Designing a minibinder against a bacterial glutamine amidotransferase domain-containing protein

This site poses a mixed chemical problem. Its loops and short helical stretches present acidic and basic side chains, exposed backbone, and nonpolar patches of proline and aromatic rings. A binder has to cover the nonpolar surface while finding partners for the polar groups it shields from water.

The target is a bacterial glutamine amidotransferase domain-containing protein, with this sequence: MKRFYESRIPGPESRHLIVIQNDPEVPAGTYAGYLMEEGVPFRIVKPFAGEELPHSAELSAVIVLGGAMGVHDTERYPFLSDIKAFIRDVVGECIPFLGICLGGQLLADALGARVTADSGFGEKGTLPVTLTPEGTTDPLFTGIDREFITFQWHNDSFEVPAGGVRLAESKACPNQAFRCGKNAWGLQFHPEVDRTIVDVWARWTEATSPRADQFLASFTRAEESYRIASRRLLANFLRIARLA

The starting design is a 64-residue minibinder, with this sequence: MSRRERLEREVDANAKRGNRNWAEYKFRDLKFQYRTAKDPEKKEELFEEMLDFLEFILEEARKR

This is the structural model for those sequences.
Amino acid sequence: MKRFYESRIPGPESRHLIVIQNDPEVPAGTYAGYLMEEGVPFRIVKPFAGEELPHSAELSAVIVLGGAMGVHDTERYPFLSDIKAFIRDVVGECIPFLGICLGGQLLADALGARVTADSGFGEKGTLPVTLTPEGTTDPLFTGIDREFITFQWHNDSFEVPAGGVRLAESKACPNQAFRCGKNAWGLQFHPEVDRTIVDVWARWTEATSPRADQFLASFTRAEESYRIASRRLLANFLRIARLA
Amino acid sequence: MSRRERLEREVDANAKRGNRNWAEYKFRDLKFQYRTAKDPEKKEELFEEMLDFLEFILEEARKR
């Protein structure tokens, strides 16, 4: 197979996939690498550093990454209010949207669903997620096994917005994925990490640092299965967005 | 656009938004990229960028 989309440095006006990074320590990870390999032009926007959100009319698709803040922490993180307004515009214009962890929670909150801080459904580690019946037929999960391995790093959880469809669950957390409308998805899990990110996050706090080697070892053991499902999910999203 | 010109625009943008912690977040962003970079040349480039950023911040502090 030849690289059909051999990369060229895209100009600002040719980049219509926007990746919003909410947190310095939660980057696009493997997803940036996959986008580059597929030759998909994209731009990472960092509102925490004062970068402006583009007008939704300029976009073909949006990915919103995770972060350590809660959806209601708008006094401490004023840019979260801007992001919620942006999400409403993107979803209202039916622009394909994928929210990861905090990004999924921001989608849920922007659409009027409850997001509970420190919900009792928290998860940390390399863990399975199971698709609901609706998830098994959803275009985002095409070619992904009904039960697949992914990475969890959350304390907060979301409810599914009114009119939305619940697509996935885990043993500890009933709402792992949802879709609103045709093409807006929220995920609780992290499909975008690699071993370096897992290692850094596991050493982030005194609560997790004593087990950092265990978190990294369990991720490493499952990494091939993790990458297959996680890369397929991105490929599906790009196909939905007509970017691949 | 030069690195300094970009930083000057960020100062203006963050002042307009009342984002009082932007310099901390910018530094944390460079630091995380540095800690996770695998390519030695990229890692060295990030280190130099961190030093340039700190110098910029010290200059801004002298103005105010």
């Amino acid at each position: 197979m030849k690289r059909f989309y051999e990369s060229r440095i895209p100009g600002p006006e040719s980049r219509h996939l926007i990746v919003i990074q909410n947190d310095p320590e939660v980057p696009a990870g493997t997803y940036a690498g996959y986008l580059m390999e597929e030759g998909v032009p994209f731009r990472i926007v960092k509102p925490f550093a004062g970068e402006e959100l583009p007008h939704s009319a300029e976009l073909s698709a949006v990915i919103v990454l995770g972060g350590a803040m809660g959806v209601h922490d708008t006094e401490r993180y004023p840019f979260l209010s801007d992001i919620k307004a942006f999400i409403r515009d993107v979803v209202g214009e039916c622009i394909p949207f994928l929210g990861i962890c905090l990004g999924g929670q921001l989608l849920a909150d922007a659409l009027g669903a409850r997001v509970t801080a420190d919900s009792g459904f928290g998860e940390k580690g390399t863990l399975p997620v199971t698709l609901t019946p609706e998830g098994t037929t959803d275009p985002l999960f095409t070619g992904i096994d009904r039960e697949f391995i992914t990475f969890q790093w959350h304390n907060d959880s979301f409810e599914v917005p009114a009119g939305g469809v619940r697509l996935a669950e885990s043993k500890a957390c009933p709402n792992q994925a949802f879709r609103c409308g045709k093409n807006a998805w929220g995920l609780q899990f992290h499909p975008e990490v690699d071993r370096t990110i897992v290692d850094v996050w596991a050493r982030w706090t005194e609560a997790t640092s004593p087990r950092a080697d265990q978190f990294l070892a369990s991720f490493t053991r499952a990494e091939e299965s993790y990458r297959i499902a996680s890369r397929r999910l991105l490929a599906n999203f790009l196909r939905i967005a007509r970017l691949a | 656009m030069s690195r300094r010109e970009r930083l000057e625009r960020e100062v203006d943008a963050n002042a307009k938004r009342g984002n009082r912690n932007w310099a901390e977040y910018k530094f944390r962003d460079l630091k995380f990229q540095y800690r996770t970079a695998k390519d030695p040349e990229k890692k060295e480039e990030l280190f130099e960028e961190m030093l340039d950023f700190l110098e910029f911040i010290l200059e801004e502090a002298r103005k105010r």

All structures and binding effects here are computed, and none has been measured. Each variant makes a substitution in the binder and is compared with the running best, initially the starting design.

1. Binder R28, in helix 2, packs against target P24 and E25 and forms a salt bridge with E25. Is the R28->N variant predicted to bind less well than the running best? Result: Yes, far less well. The variant has no reliable modelled position on the target, so its contacts are unknown. Asparagine is short and neutral, and probably cannot replace either the reach of arginine or its attraction to the glutamate.

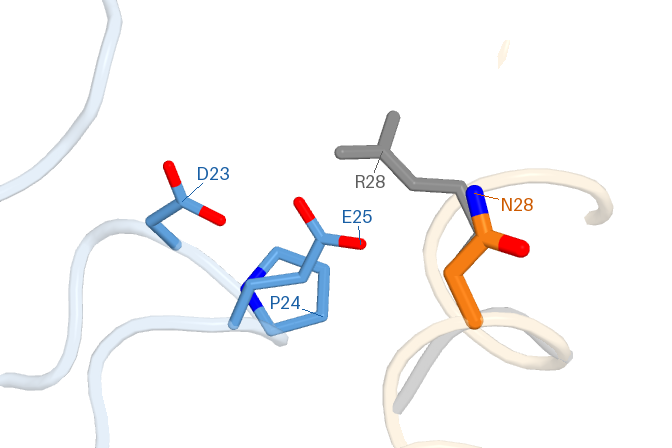
R28->N beside target D23, P24 and E25, with the old side chain gray, the new one orange and target residues blue. In every panel, a dashed line is a polar contact in that particular model; the text follows the consensus of the predictions, so the two can differ.

2. Binder N14, in helix 1, hydrogen-bonds to the backbone of target A49 and G50. Is N14->R something I would regret ordering, binding-wise? Result: Probably; predicted binding gets worse. No dependable arrangement of the complex emerges. Arginine can donate hydrogen bonds too, but its length may carry the donor groups past the backbone that the compact amide meets.

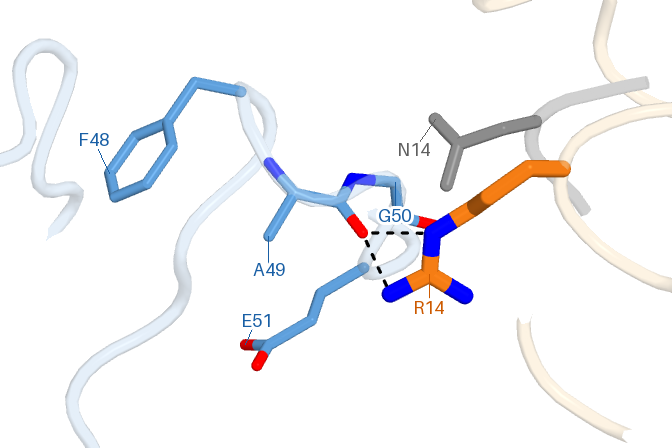
N14->R with target F48, A49, G50 and E51.

3. Binder F32, in helix 2, rests against target E25, P27 and V200. Which label fits F32->I: beneficial, detrimental or neutral? Result: Detrimental, and strongly so in the prediction. The binder's placement becomes uncertain. Isoleucine is also nonpolar, but it is shorter and branches next to the backbone, so it likely cannot span the patch as a flat ring does.

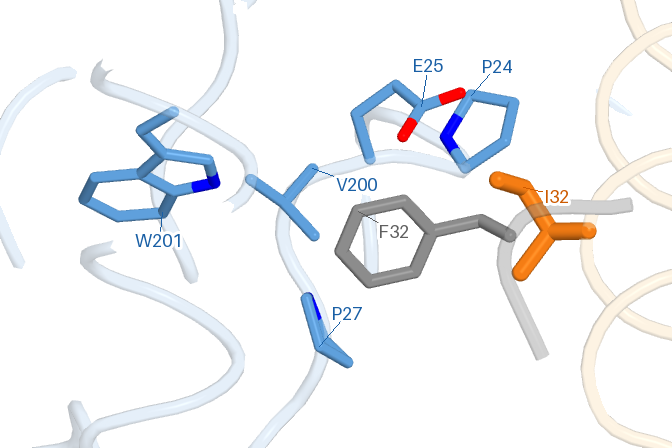
F32->I with target P24, E25, P27, V200 and W201.

4. Binder N14 again offers its amide to the backbone of target A49 and G50. If the N14->Y variant were built, would it beat the running best? Result: Probably not; it is predicted to fall short. The model cannot settle on how the proteins meet. Tyrosine holds its hydroxyl at the far end of a rigid ring, plausibly too far out to reproduce the bonds of asparagine.

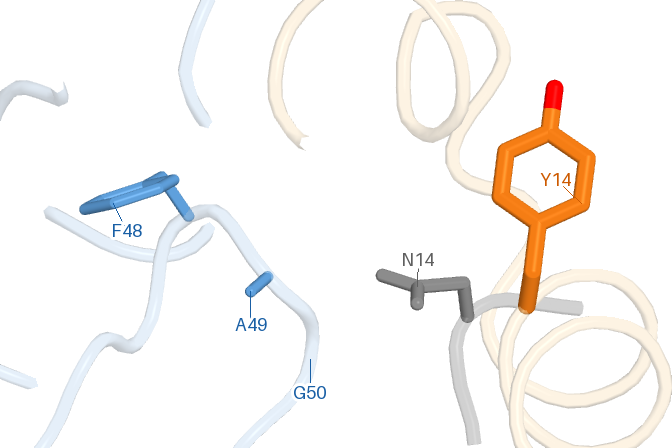
N14->Y with target F48, A49 and G50.

5. The ring of binder F32 covers target E25, P27 and V200. My colleague thinks the F32->V variant binds more poorly than the running best; is that true? Result: The prediction sides with your colleague, by a wide margin. There is no trustworthy bound structure to inspect. Valine is even smaller than isoleucine, and the pair of results suggests that hydrophobicity is insufficient here without size and shape.

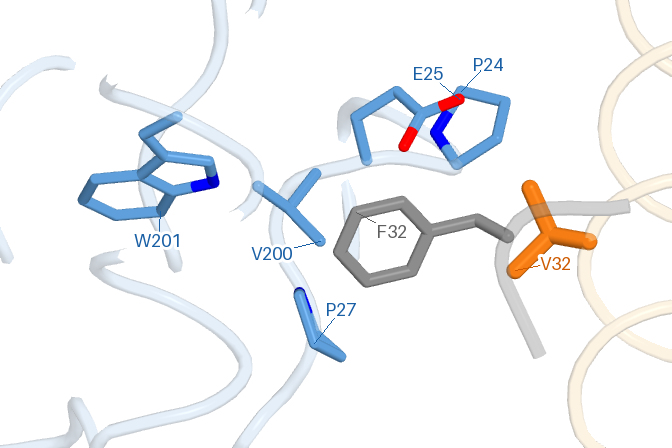
F32->V with target P24, E25, P27, V200 and W201.

6. Binder T36, a turn further along helix 2, packs against target T196. Is the T36->Y variant expected to bind less well than the running best? Result: Yes, much less well. The modelled docking is too uncertain to assign contacts. A large ring may not fit where a small threonine already meets the target. All the substitutions so far are set aside, and the starting design remains the running best.

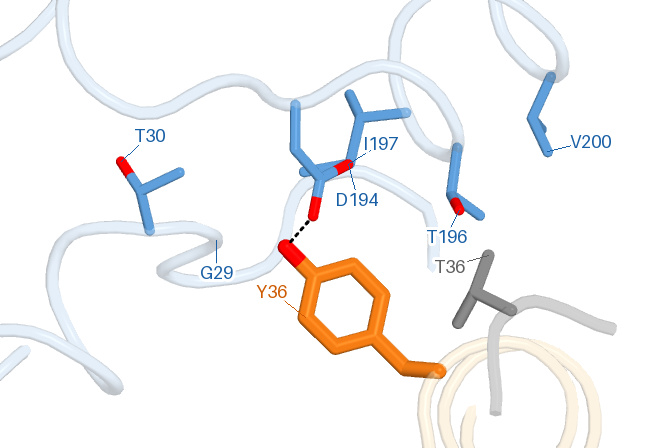
T36->Y with target D194, T196, I197 and V200 among the residues drawn.

7. Binder E10, in helix 1, only grazes target A49. Would I regret ordering E10->L? Result: No, it improves predicted binding. L10 packs against target G50 and E51. Elsewhere in the binder, R17 gains a hydrogen bond to the backbone of target G50, and W22 and K26 come to rest on target A49, while N19 loses its hydrogen bond to the backbone of target F48. Leucine probably helps by supplying nonpolar surface and removing a negative charge near target E51, letting the binder settle against this stretch. The variant becomes the running best, and L10 is carried forward.

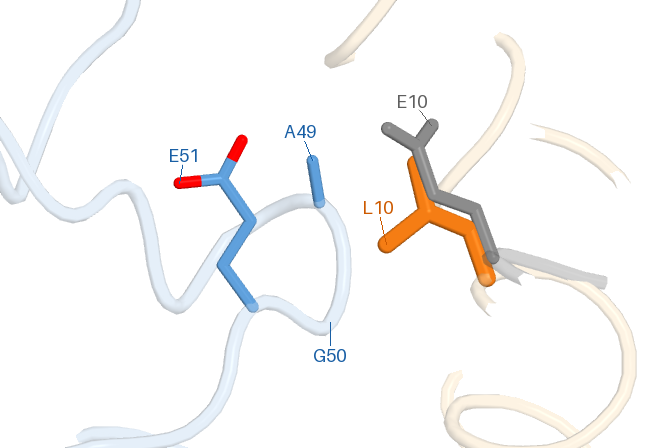
E10->L with target A49, G50 and E51.

8. Binder N21, in the loop between helices 1 and 2, has no lasting contact with the target. Is N21->A beneficial, detrimental or neutral? Result: Detrimental to predicted binding. A21 makes no steady contact either, and binder N19 even recovers its hydrogen bond to the backbone of target F48, so the contacts do not explain the loss. Asparagine often stabilizes a turn or the start of a helix, and may do so here.

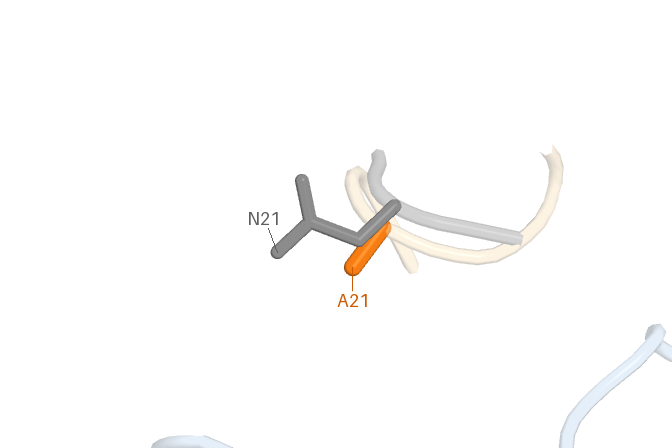
N21->A, with no target residue near enough to be drawn.

9. Binder D29, in helix 2, packs against target P24, K46 and F48 and forms a salt bridge with K46. If the D29->T variant were built, would it beat the running best? Result: Probably not; it is predicted to fall far short. The calculation finds no convincing binding mode. Threonine has no charge to offer the target's lysine, and its branched shape suits helices poorly, either of which could contribute.

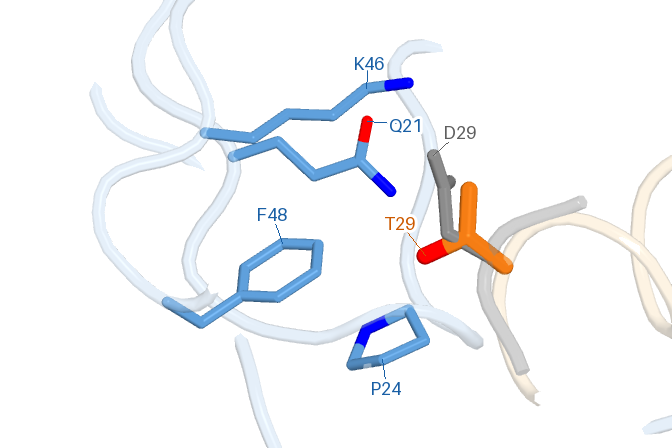
D29->T with target Q21, P24, K46 and F48.

10. Binder W22, at the start of helix 2, lies against target A49. My colleague expects the W22->F variant to bind more poorly than the running best; do you agree? Result: Yes, predicted binding is much poorer. F22 still touches target A49, but binder K26 no longer does. Binder R28 gains a salt bridge with target D23 and binder F32 reaches target P24, yet these additions do not rescue the variant. The larger indole may be needed to hold the binder in its preferred seat around target A49.

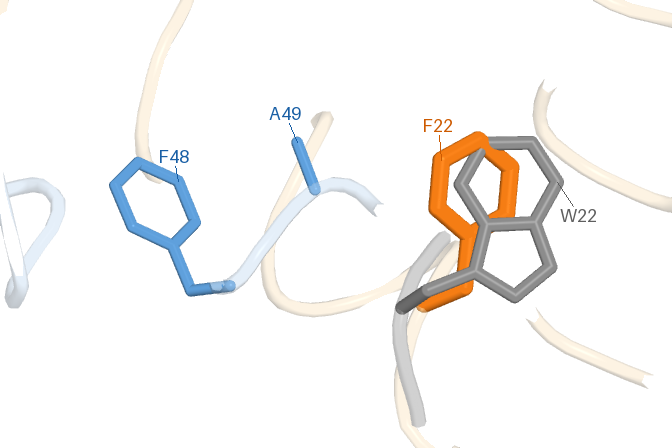
W22->F with target F48 and A49.

11. Binder Y25, in helix 2, packs against target P24, F48 and Y77 in the running best. Is the Y25->M variant predicted to bind less well? Result: No, it is predicted to bind better. M25 touches the same target residues, and binder R28 adds a salt bridge with target D23. Flexible methionine may fit among these rings more comfortably than rigid tyrosine, allowing helix 2 to adjust. The added bridge is unlikely to be the whole explanation, since it also appears with W22->F. The running best now carries L10 and M25.

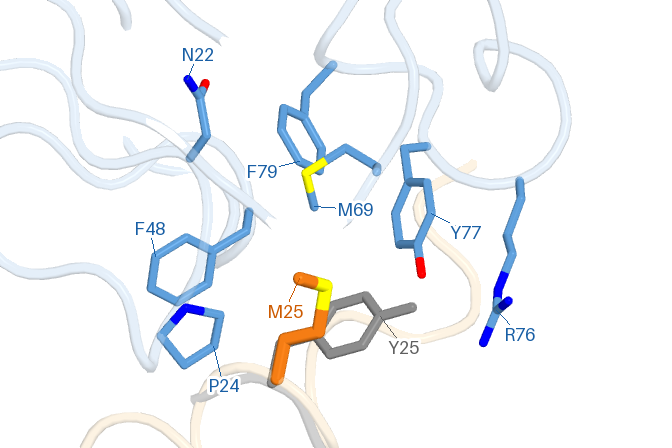
Y25->M with target P24, F48, M69, Y77 and F79 among the residues drawn.

12. Binder R20, in the loop, does not consistently touch the target. Is R20->P an order I would regret? Result: Probably; binding is computed to get worse. P20 does gain packing against target P78. However, proline restricts the backbone and removes its amide hydrogen, and the cost to the loop's shape may exceed the value of that contact.

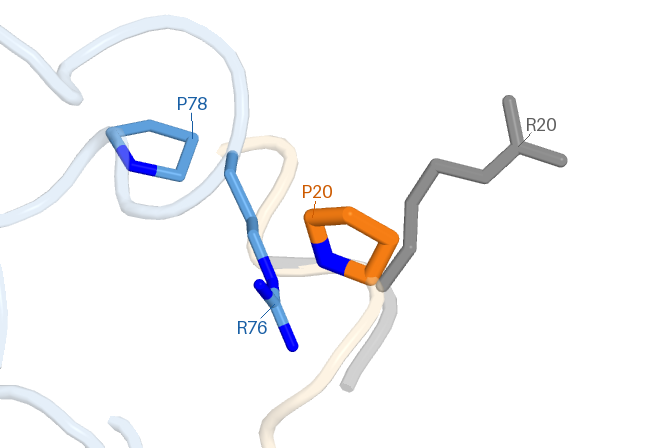
R20->P with target R76 and P78.

13. Binder W22 still packs against target A49, now with M25 nearby in its own helix. In this setting, is W22->F beneficial, detrimental or neutral? Result: Detrimental, with a large predicted loss. F22 keeps the contact with target A49, and binder F32 picks up target P24. However, binder L10 loses its packing on target G50, and binder N14 loses its hydrogen bond to the backbone of target A49. The lost contacts differ between the two settings but cluster at the same target stretch, which supports a positioning role for tryptophan.

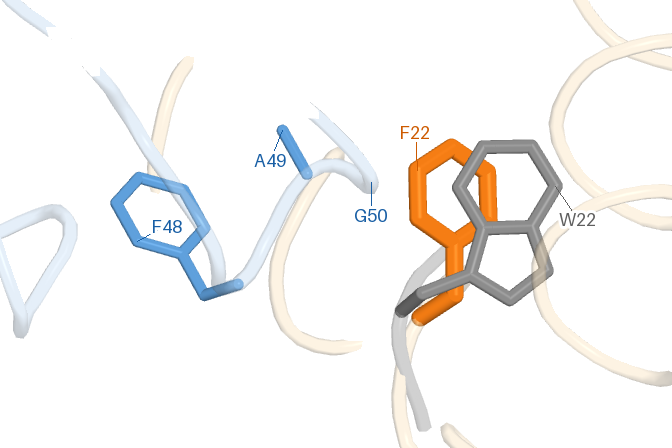
W22->F with target F48, A49 and G50.

14. Binder N19, in the loop, lightly brushes target P47, G50, P78 and F79. If the N19->Y variant were built, would it beat the running best? Result: Probably not; it falls far behind in the prediction. Y19 packs against target P78 and F79, but binder N14 loses its hydrogen bond to the backbone of target G50. Replacing the small polar residue may disturb the loop and the adjoining end of helix 1, outweighing the new packing.

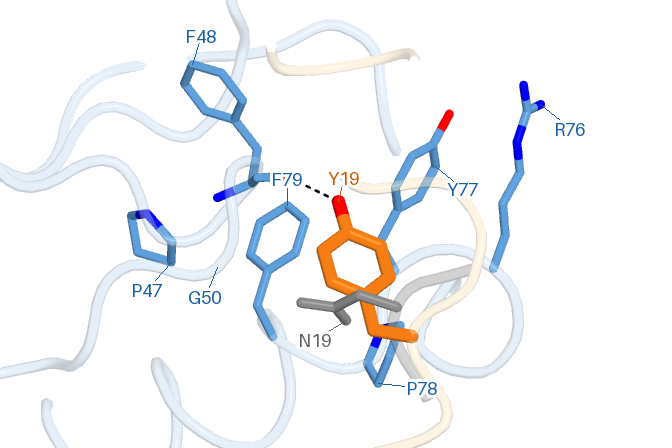
N19->Y with target P47, F48, G50, P78 and F79 among the residues drawn.

15. Binder F32 continues to lie on target E25, P27 and V200. My colleague says the F32->Y variant binds more poorly than the running best; what is your opinion? Result: No, predicted binding is comparable. Y32 packs against the same target residues. Set beside isoleucine and valine, this suggests that the aromatic ring is what matters, with the hydroxyl tolerated but adding no clear benefit. The running best keeps F32.

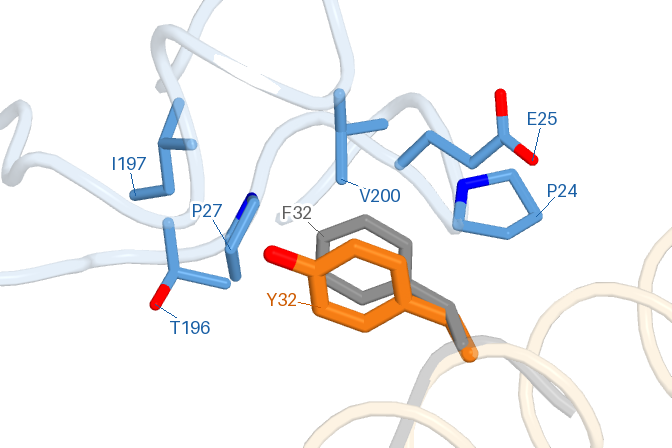
F32->Y with target E25, P27 and V200 among the residues drawn.

16. Binder R28 now forms salt bridges with target D23 and E25 and packs against target P24. Is the R28->P variant expected to bind less well than the running best? Result: Yes, by a large margin. The binder cannot be placed on the target with any assurance. Like asparagine, proline lacks the long, positively charged side chain that suits this acidic loop, and it probably distorts helix 2 as well.

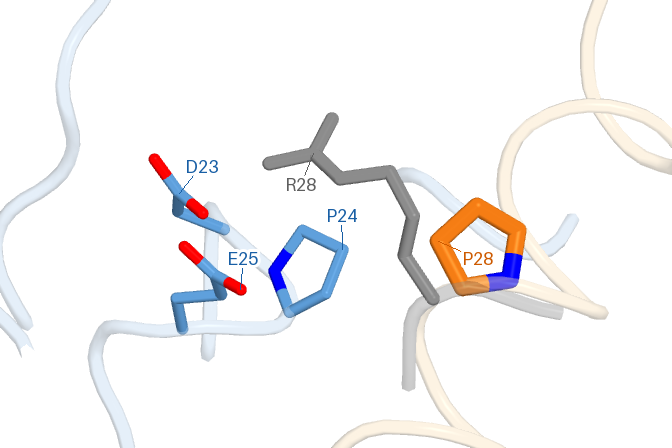
R28->P with target D23, P24 and E25.

17. Binder N19 makes only glancing contact with target P47, G50, P78 and F79. Would ordering N19->V be a cause for regret? Result: Probably; predicted binding gets much worse. V19 has no steady target contact, and binder N14 again loses its hydrogen bond to the backbone of target G50. Since small valine and large tyrosine share this effect, bulk alone is an unlikely cause. The loop may depend on the polar amide of asparagine or on its backbone preferences.

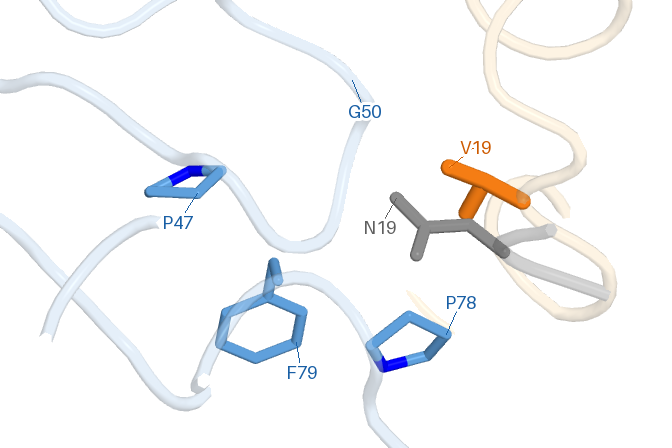
N19->V with target P47, G50, P78 and F79.

18. Binder N14 retains its hydrogen bonds to the backbone of target A49 and G50. Which label fits N14->E: beneficial, detrimental or neutral? Result: Detrimental, and the computed loss is large. E14 makes only faint contact with target G50, and at the other end of the interface binder T36 loses its packing on target T196. A charged glutamate cannot donate hydrogen bonds to backbone carbonyls and may be repelled by nearby target E51. Together with arginine and tyrosine, it points to a need for a short, neutral hydrogen-bonding side chain.

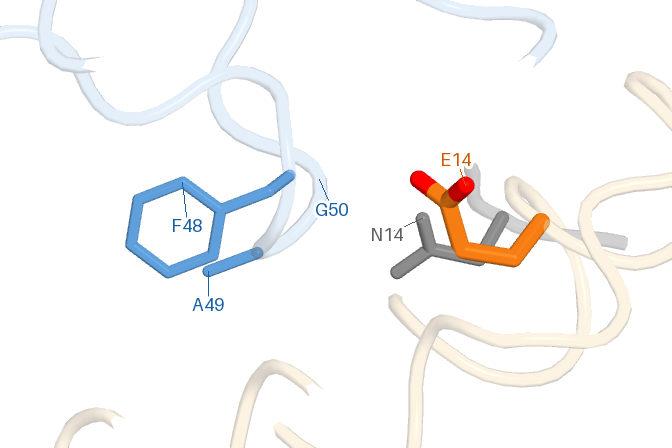
N14->E with target F48, A49 and G50.

The overall best design is variant 11, carrying E10->L + Y25->M. It is predicted to bind far better than the starting design, and its interface is modelled with confidence.

Its sequence is: MSRRERLERLVDANAKRGNRNWAEMKFRDLKFQYRTAKDPEKKEELFEEMLDFLEFILEEARKR

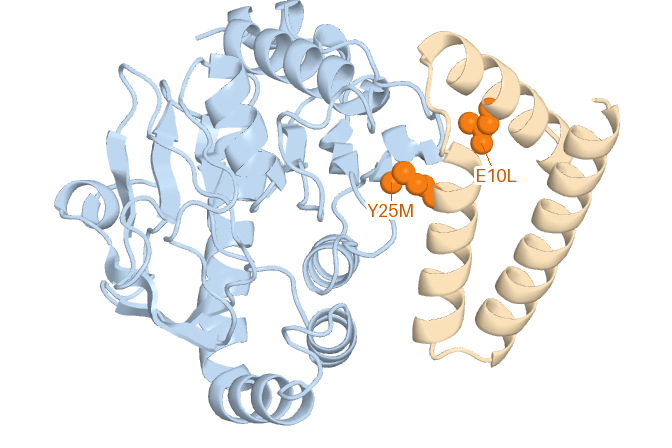
The whole final complex, with the target pale blue, the binder pale orange and the side chains that differ from the start as orange spheres.

The predictions favor a binder that fits closely around the target's A49 to E51 stretch. Binder N14 and R17 hydrogen-bond to its backbone, while L10, W22 and K26 pack against it. Position 10 does better with nonpolar leucine than with glutamate, position 14 prefers the compact amide of asparagine, and position 22 prefers tryptophan to the smaller phenylalanine.

Along binder helix 2, they favor flexible methionine at 25 against target P24, F48 and Y77, and complementary charges beside it: arginine at 28 for target D23 and E25, and aspartate at 29 for target K46. Position 32 calls for an aromatic ring, phenylalanine or tyrosine, over target E25, P27 and V200. At 36, small threonine suits target T196 better than tyrosine does.

The changes to avoid, on these predictions, are removing either charge, lengthening the side chain at 14, and replacing the ring at 32 with a branched aliphatic group. The binder loop also fares best with N19, R20 and N21 intact: although it scarcely touches the target, each substitution tried there lowers predicted binding, even those that add packing.